# A helical minibinder on ribosomal protein uS17

The surface that the binder covered on uS17, a protein of the bacterial small ribosomal subunit, consisted of β-strands and flanking loops, with arginines and lysines set among nonpolar side chains. All structures and binding outcomes here were computed from modelled interfaces, not measured.

Target sequence: MAETREGQANPSSRRRPAVKQGVVDSISGAKTVRVVVNELVRHRLYGKYVRRRSRFLVHDPKSEAKVGDVVQIAPCRPMSKRKTWRLVRVVRAAQAG

Starting binder, 91 residues: DEEEEEEEEEKEYYFRIMLEQYVDLAKEVIRDYRRGKIKAEELEDPYEYFEQTLNLMRASDYYNNPQFRDLFRELIEAVEEMKEFIEEAKQ

Modelled complex:
Amino acid sequence: MAETREGQANPSSRRRPAVKQGVVDSISGAKTVRVVVNELVRHRLYGKYVRRRSRFLVHDPKSEAKVGDVVQIAPCRPMSKRKTWRLVRVVRAAQAG
Amino acid sequence: DEEEEEEEEEKEYYFRIMLEQYVDLAKEVIRDYRRGKIKAEELEDPYEYFEQTLNLMRASDYYNNPQFRDLFRELIEAVEEMKEFIEEAKQ
């Protein structure tokens, strides 16, 4: 008898870096910013989609981000238990002028 | 400068990944609605979320970049579809 349970979830088994978009809420240190990320998640109890707000400490080695900037962040190798995100880019440069 | 070009390519790669994630999620919401797993009024939070997300990305230089045009179109179409379903249910 052929069993194929392992292969039935091919479309949902995609593995990509978890890239997030958020807004810088505050400067937490010389090379660290706090980013507020809004995510859409499915509520397991009610089965509907809800918005979830999360805050992440984000490594910004070039000190590029300012409060109010829209930024992209991605996981990095753990620097500490609380700082596992890195600034990828500033999506909207608040001072591009 | 060769280093600056490599950083730009990395940024484009991450932006593509993020945009693909948004498209996949938006299509999943639509699929859940069409399959009867969620009601039309339960599309309001997803709709507002994606509208806000698109607004943030419209400020990006990448919004008009041809390499992302099809992905943006897919996302915009899904968001418009959510709006249509919501409006139809409200009459």
């Amino acid at each position: 008898m052929a069993e194929t349970r392992e292969g039935q979830a091919n479309p949902s088994s995609r593995r990509r870096p978890a890239v997030k978009q958020g807004v810088v809420d505050s400067i937490s240190g010389a090379k660290t910013v706090r980013v507020v990320v809004n995510e859409l998640v499915r509520h397991r109890l009610y089965g509907k989609y809800v918005r979830r707000r999360s805050r992440f400490l984000v490594h910004d080695p070039k000190s590029e981000a300012k409060v109010g900037d829209v930024v992209q962040i991605a996981p990095c190798r753990p620097m500490s238990k609380r700082k596992t995100w890195r600034l990828v880019r500033v999506v909207r440069a608040a001072q591009a002028g | 400068d060769e280093e600056e070009e490599e950083e730009e390519e990395e940024k484009e790669y991450y932006f593509r990944i993020m945009l693909e994630q948004y498209v996949d999620l938006a299509k999943e919401v639509i699929r859940d609605y069409r399959r009867g797993k969620i009601k039309a009024e339960e599309l309001e939070d997803p709709y507002e979320y994606f509208e806000q997300t698109l607004n943030l990305m419209r400020a990006s230089d990448y919004y008009n970049n041809p390499q992302f045009r099809d992905l943006f179109r897919e996302l915009i179409e899904a968001v418009e579809e959510m709006k249509e379903f919501i409006e139809e249910a409200k009459q």

Each variant carried mutations in the binder and was compared with the template, the best design up to that point.

## 1. Positions 14 and 25

The first variant changed Y to I at position 14 and L to Y at position 25, both in helix 1. Y14 had lain against target P17, V19, A74 and V88, and L25 against target L40. The pair was predicted to be damaging. Y25 added contacts with the target's Y49 and L40 backbone, but I14 reached only target Q72, and salt bridges to target K62 and R86 disappeared. Isoleucine was probably too small to span the nonpolar patch.

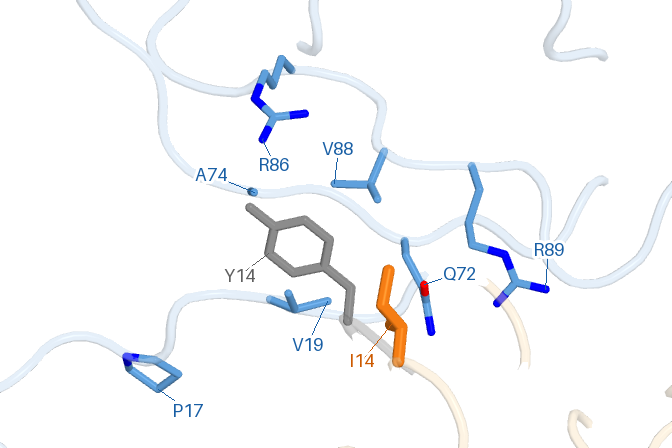
Y to I at position 14 near target P17, V19, A74 and V88, with the old side chain gray, the new one orange and target residues blue. Here and below, any dashes link polar atoms that lie close in one sampled model; some don't hold up in repeat predictions, and the text doesn't count them.

## 2. Positions 29 and 82

V29, which rested on target Y49, became I, while M82, in helix 3 and without steady target contact, became L. This variant scored below the template. I29 kept the same partner, yet salt bridges to target R16 and R51 were lost elsewhere. The local contacts offered no clear explanation.

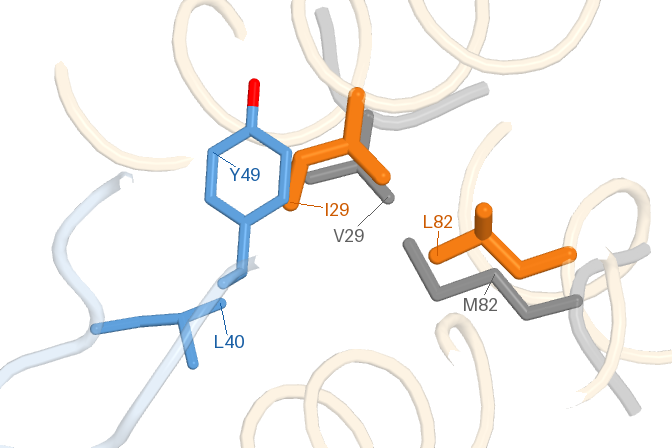
V to I at position 29 and M to L at position 82, with target L40 and Y49.

## 3. Positions 11, 14 and 37

The mutations were K to W at position 11, Y to D at 14 and K to Y at 37. K11 had packed against target R89, Y14 had covered the nonpolar patch, and loop residue K37 had sat near the like-charged target R42. The prediction was severely damaging, and the pose shifted. W11 met target V88, Y37 had no steady partner, and D14 paired with target R16 but retained only V19 of the patch. Losing the ring's coverage plausibly contributed.

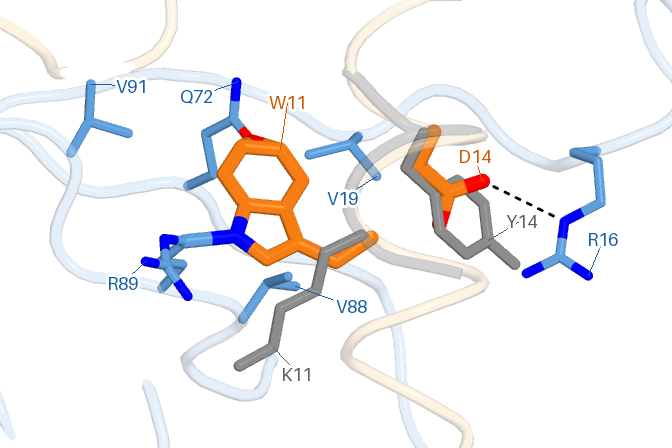
Y to D at position 14 and K to W at position 11, with the old binder laid onto the new pose near target R16, V19, V88 and R89.

## 4. Positions 15 and 62

F to H at position 15 accompanied Y to Q at loop position 62. The original rings had leaned on target Q72 and R89, respectively. Both changes together were predicted to be tolerated. H15 hydrogen-bonded to Q72 and Q62 still lay against R89, suggesting that these polar partners did not require large nonpolar rings.

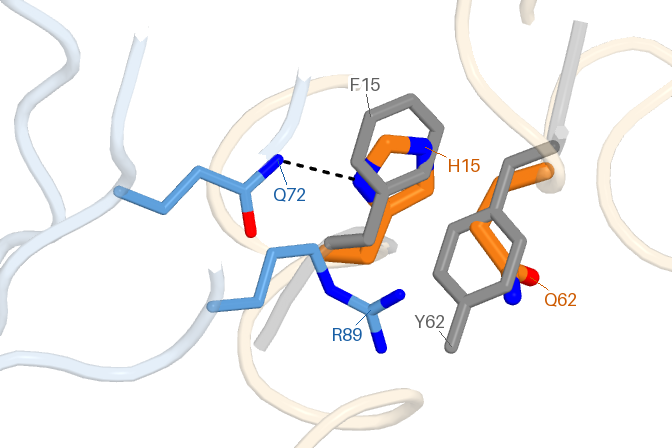
F to H at position 15 and Y to Q at position 62, beside target Q72 and R89.

## 5. Positions 18, 24 and 60

This variant took M to D at position 18, D to Q at 24 and S to I at 60. M18 had contacted target V19, Q21 and Q72, D24 had grazed target R16, and S60 had hydrogen-bonded to target R89. It scored below the template. D18 kept only V19, Q24 made no lasting contact, and I60 settled on target V91. Reduced packing at 18 and the missing hydrogen bond were both plausible costs.

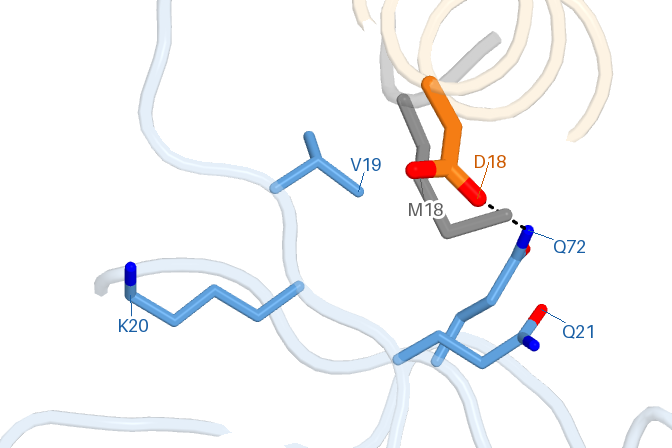
M to D at position 18, with target V19, K20, Q21 and Q72.

## 6. Positions 18 and 28

M18, lying against target V19, Q21 and Q72, was changed to L, and E28, which only brushed target Y49, to R. The combination was predicted to be advantageous and became the template. L18 preserved methionine's contacts and added target K20, while R28 remained peripheral. A closer nonpolar fit at 18 was the likelier cause, although neither mutation was tested alone.

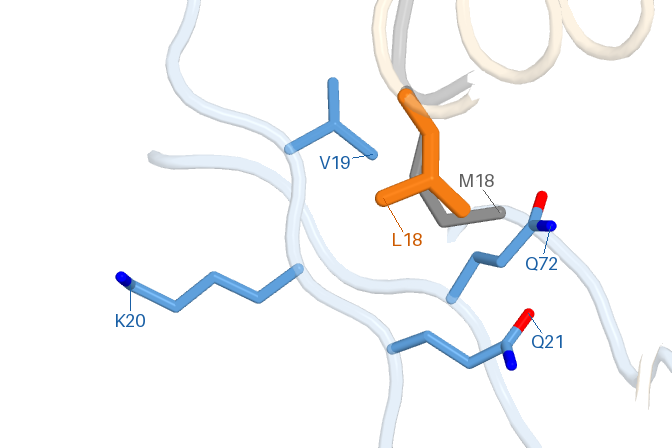
M to L at position 18, with target V19, K20, Q21 and Q72.

## 7. Positions 22 and 57

Y to H at position 22 was paired with M to S at 57, in helix 2. Both original residues had only skimmed target Q21. The variant scored below the template. Neither replacement held the target steadily, and hydrogen bonds to the target backbone at V19 and N38 vanished. The larger side chains may have supported neighboring interface residues.

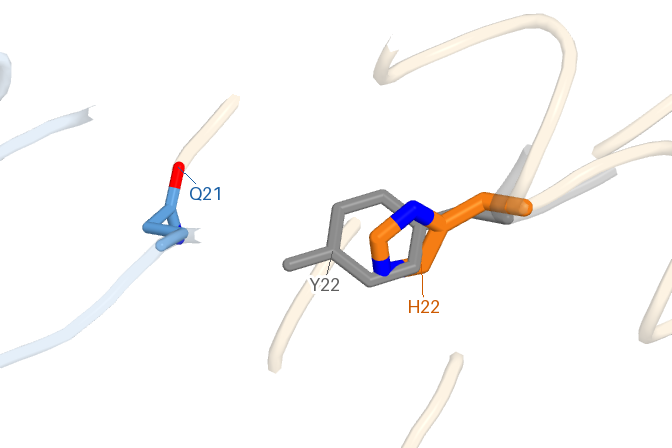
Y to H at position 22, near target Q21.

## 8. Positions 18 and 22

Next came L to E at position 18 and Y to W at 22. L18 had fitted against target V19, K20, Q21 and Q72, with Y22 at the fringe of target Q21. The score fell far below the template's. E18 retained V19 and hydrogen-bonded to Q72, while W22 found no stable partner. As with aspartate, a carboxylate seemed a poor substitute for nonpolar packing at 18.

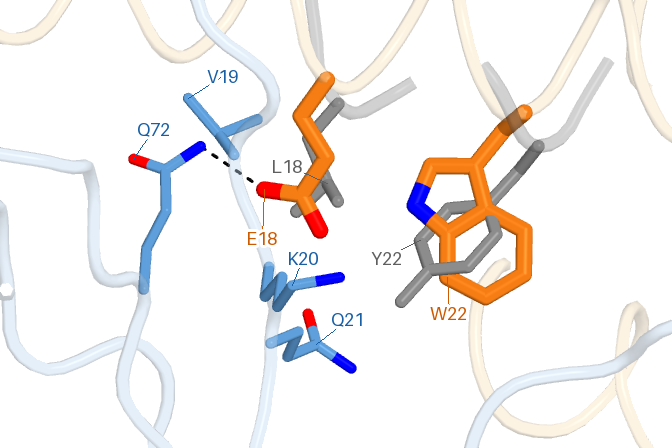
L to E at position 18 and Y to W at position 22, with target V19, K20, Q21 and Q72.

## 9. Positions 11, 56 and 59

The changes were K to Q at position 11, L to S at 56 and A to K at 59. The old residues had contacted target R89, V70 and R92, respectively. This variant scored above the template and replaced it. Q11 packed against target V88 and R89 and hydrogen-bonded to the V88 backbone, while S56 made only glancing contact. K59 formed a main-chain hydrogen bond with target A94, and binder D61 gained a salt bridge to R89. The new bonds, and the removal of a positive charge beside R89, may all have helped.

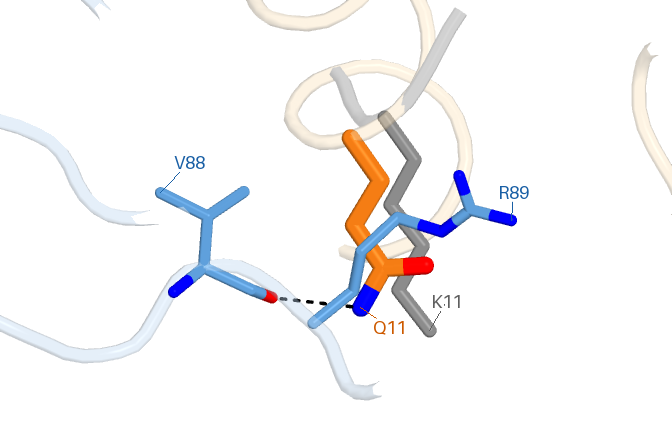
K to Q at position 11, beside target V88 and R89.

## 10. Positions 1 and 11

D to H at position 1 altered a terminus without steady target contact, and Q to Y at 11 replaced the amide bonded to the target's V88 backbone. Together they were predicted to be damaging. H1 stayed unengaged, and Y11 packed against target V88 and R89 without the hydrogen bond. Bulk apparently could not replace that polar link.

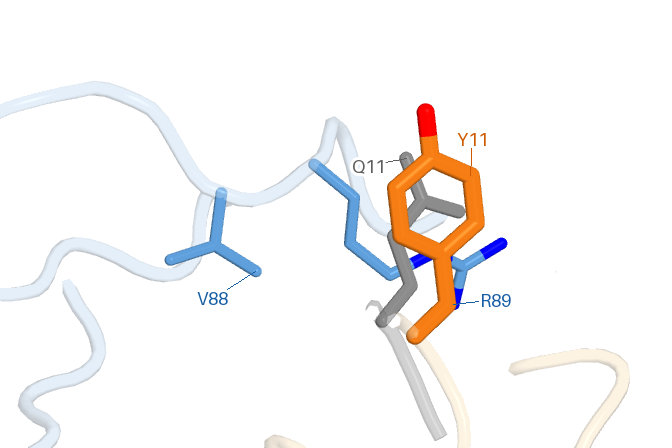
Q to Y at position 11, beside target V88 and R89.

## 11. Positions 10 and 25

E10, salt-bridged to target R86, became P, and L25, resting on target L40, became W. The variant scored far below the template. P10 had no lasting contact, W25 lay on target E39 instead of L40, and bridges to target K62 and R89 also broke. Proline lacks a backbone NH and may have distorted helix 1, while tryptophan was perhaps too large for leucine's place.

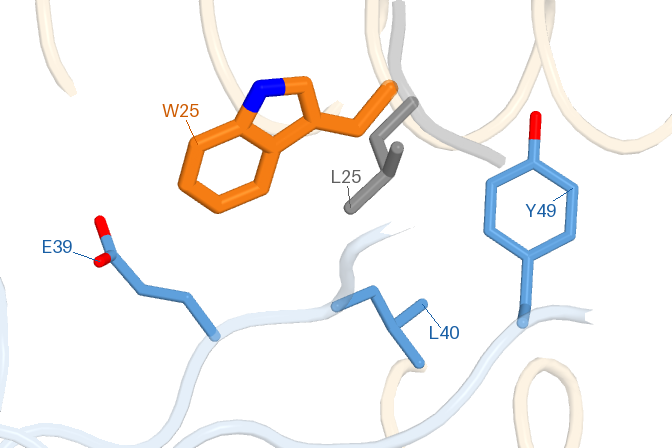
L to W at position 25, with target E39, L40 and Y49.

## 12. Positions 32, 48 and 59

This variant combined D to E at position 32, E to Q at 48 and K to D at 59. D32 had engaged target R42 and Y49, E48 had paired with target R51, and K59 had bonded to the target's A94 backbone. The set was predicted to be strongly damaging. E32 preserved its interactions, but Q48 and D59 merely grazed target R51 and R92, and binder D61 lost its bridge to target R89. The fault therefore more likely lay at 48 or 59.

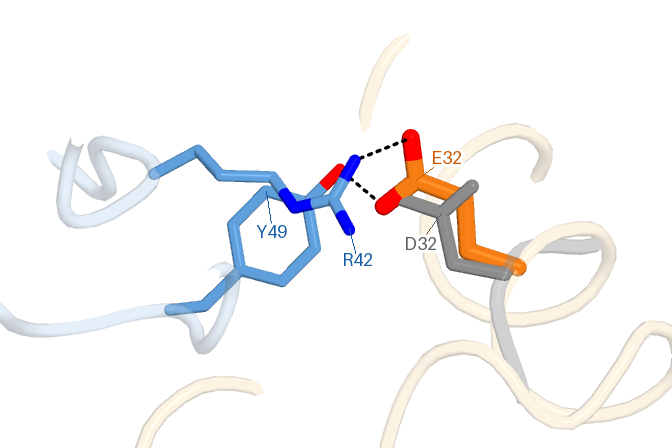
D to E at position 32, with target R42 and Y49.

## 13. Positions 11 and 48

Q to D at position 11 was combined with E to Q at 48, sites that had held target V88 and R89, and target R51, respectively. The result scored far below the template. Both replacements scarcely reached those partners. Aspartate was probably too short and cannot donate glutamine's hydrogen bond, while neutral Q48 could not form a salt bridge.

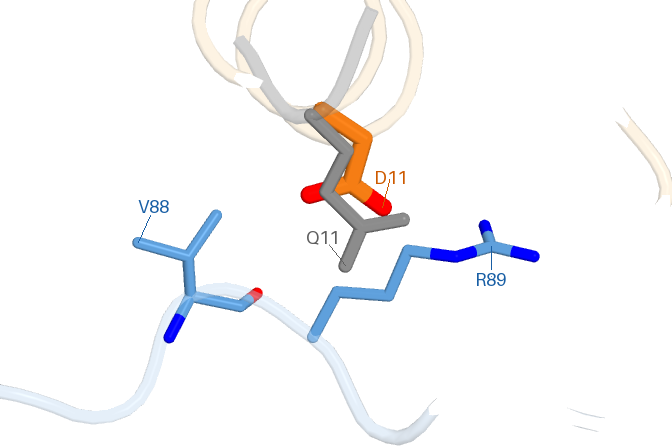
Q to D at position 11, beside target V88 and R89.

## 14. Positions 20 and 56

E20, salt-bridged to target R16, was changed to I, and S56, lightly touching target Q21 and V70, to A. The variant scored about level with the template. Neither new residue kept a steady contact, so the bridge to R16, in a target loop, appeared dispensable.

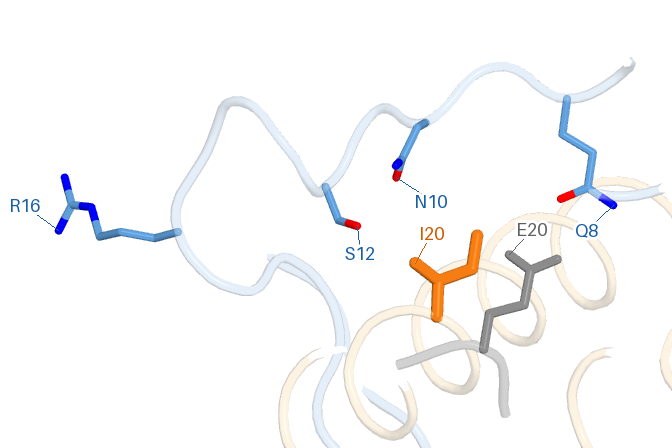
E to I at position 20, with target Q8, N10, S12 and R16.

## 15. Positions 7 and 60

The mutations were E to L at position 7 and S to D at 60. E7 had paired with target K62, whereas S60 now only brushed target V91 through A94. They were predicted to be advantageous, and the variant became the template. L7 made no steady contact, but D60 bridged to target R89 and packed against V91, and binder F15 regained target Q72. An added acid beside the arginine was the probable benefit.

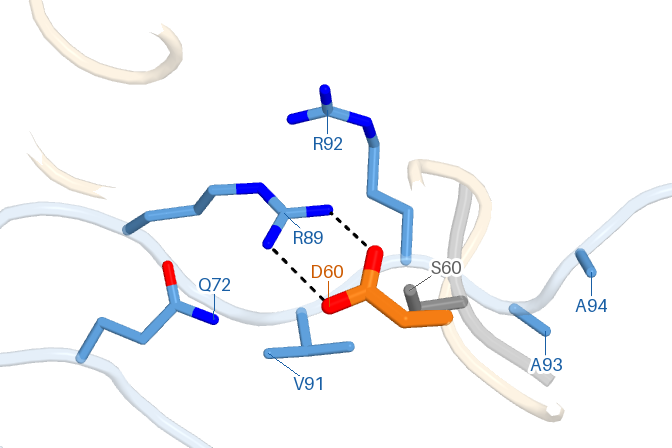
S to D at position 60, with target R89, V91, R92, A93 and A94.

## 16. Positions 8 and 50

E to R at position 8 was joined by F to D at 50. E8 had formed a salt bridge with target R92, and F50 had rested on target L40. This variant scored far below the template, and its placement on the target was uncertain, so no new contacts could be assigned. Repulsion from R92 and loss of nonpolar packing in helix 2 were both possible causes.

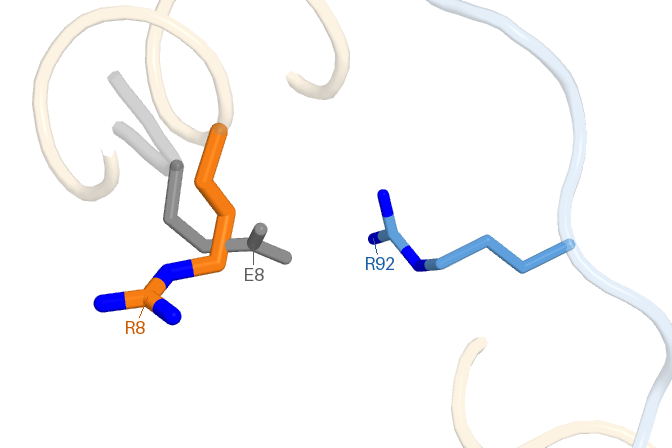
E to R at position 8, with the variant laid onto the earlier design's pose near target R92.

## 17. Positions 7, 56 and 61

Here L went to E at position 7, S to F at 56 and D to P at 61. L7 had lacked a partner, S56 had by now hydrogen-bonded to target Q21, and D61 had bridged target R89 and R92 and bonded to the R92 backbone. The combination was predicted to be tolerated, and the template was kept. P61 only grazed R89, but E7 recovered target K62 and F56 packed against target V70. Gains may have offset losses.

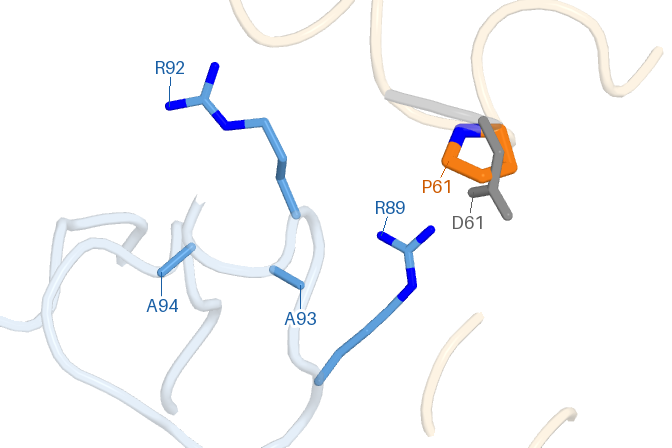
D to P at position 61, with target R89, R92, A93 and A94.

## 18. Positions 18 and 60

L to I at position 18 came with D to K at 60. L18 had contacted target V19, K20 and Q72, and D60 target R89 and V91. The pair was predicted to be highly damaging. I18 lost K20, K60 kept only V91, and binder F15 left Q72. Charge reversal beside R89 was a likely cost, possibly compounded by isoleucine's different branching.

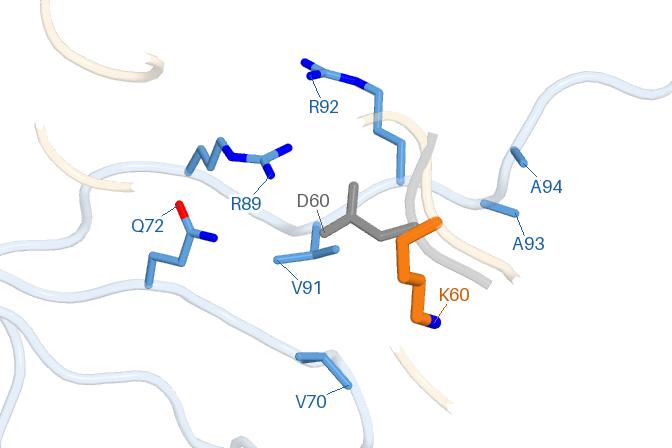
D to K at position 60, with target R89, V91 and R92 among the surrounding residues.

## What the predictions favored

The best design was variant 15, which scored far above the start and had a confidently modelled interface. It carried L7, Q11, L18, R28, S56, K59 and D60.

Its sequence: DEEEEELEEEQEYYFRILLEQYVDLAKRVIRDYRRGKIKAEELEDPYEYFEQTLNSMRKDDYYNNPQFRDLFRELIEAVEEMKEFIEEAKQ

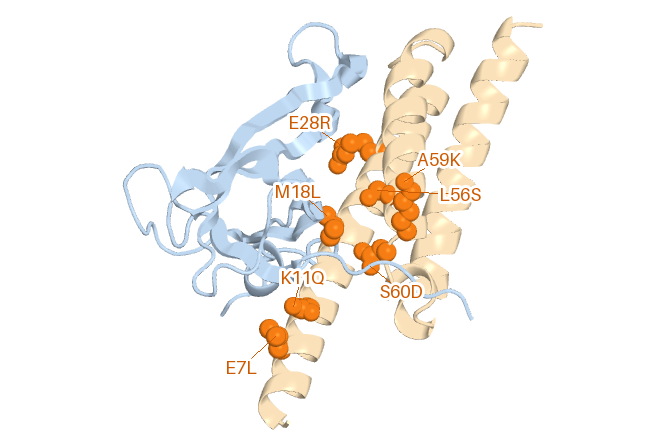
The whole final complex, with the target pale blue, the binder pale orange and side chains that differ from the start as orange spheres.

The predictions favored nonpolar contacts bordered by acids, though mutations always came in groups and individual roles remained inferences. On helix 1, the preferred residues were tyrosine at 14 over target P17, V19, A74 and V88, leucine at 18 against target V19, K20 and Q72, and glutamine at 11 for the target's V88 backbone. Binder L25, V29, P46 and F50 covered the patch formed by target L40 and Y49.

Around these patches, binder E8, E10, D32, D60 and D61 met target R92, R86, R42 and R89. Keeping binder E48 was also favored, although its bridge to target R51 was absent from the final model. Binder positions 7, 15, 20, 56 and 62 appeared more permissive, and D61 could be lost alongside other gains.

The changes to avoid, by these predictions, were acids at binder positions 11, 14, 18, 50 or 59, large rings at 11 or 25, proline at 10, and positive charges at 8 or 60, facing the target's arginines.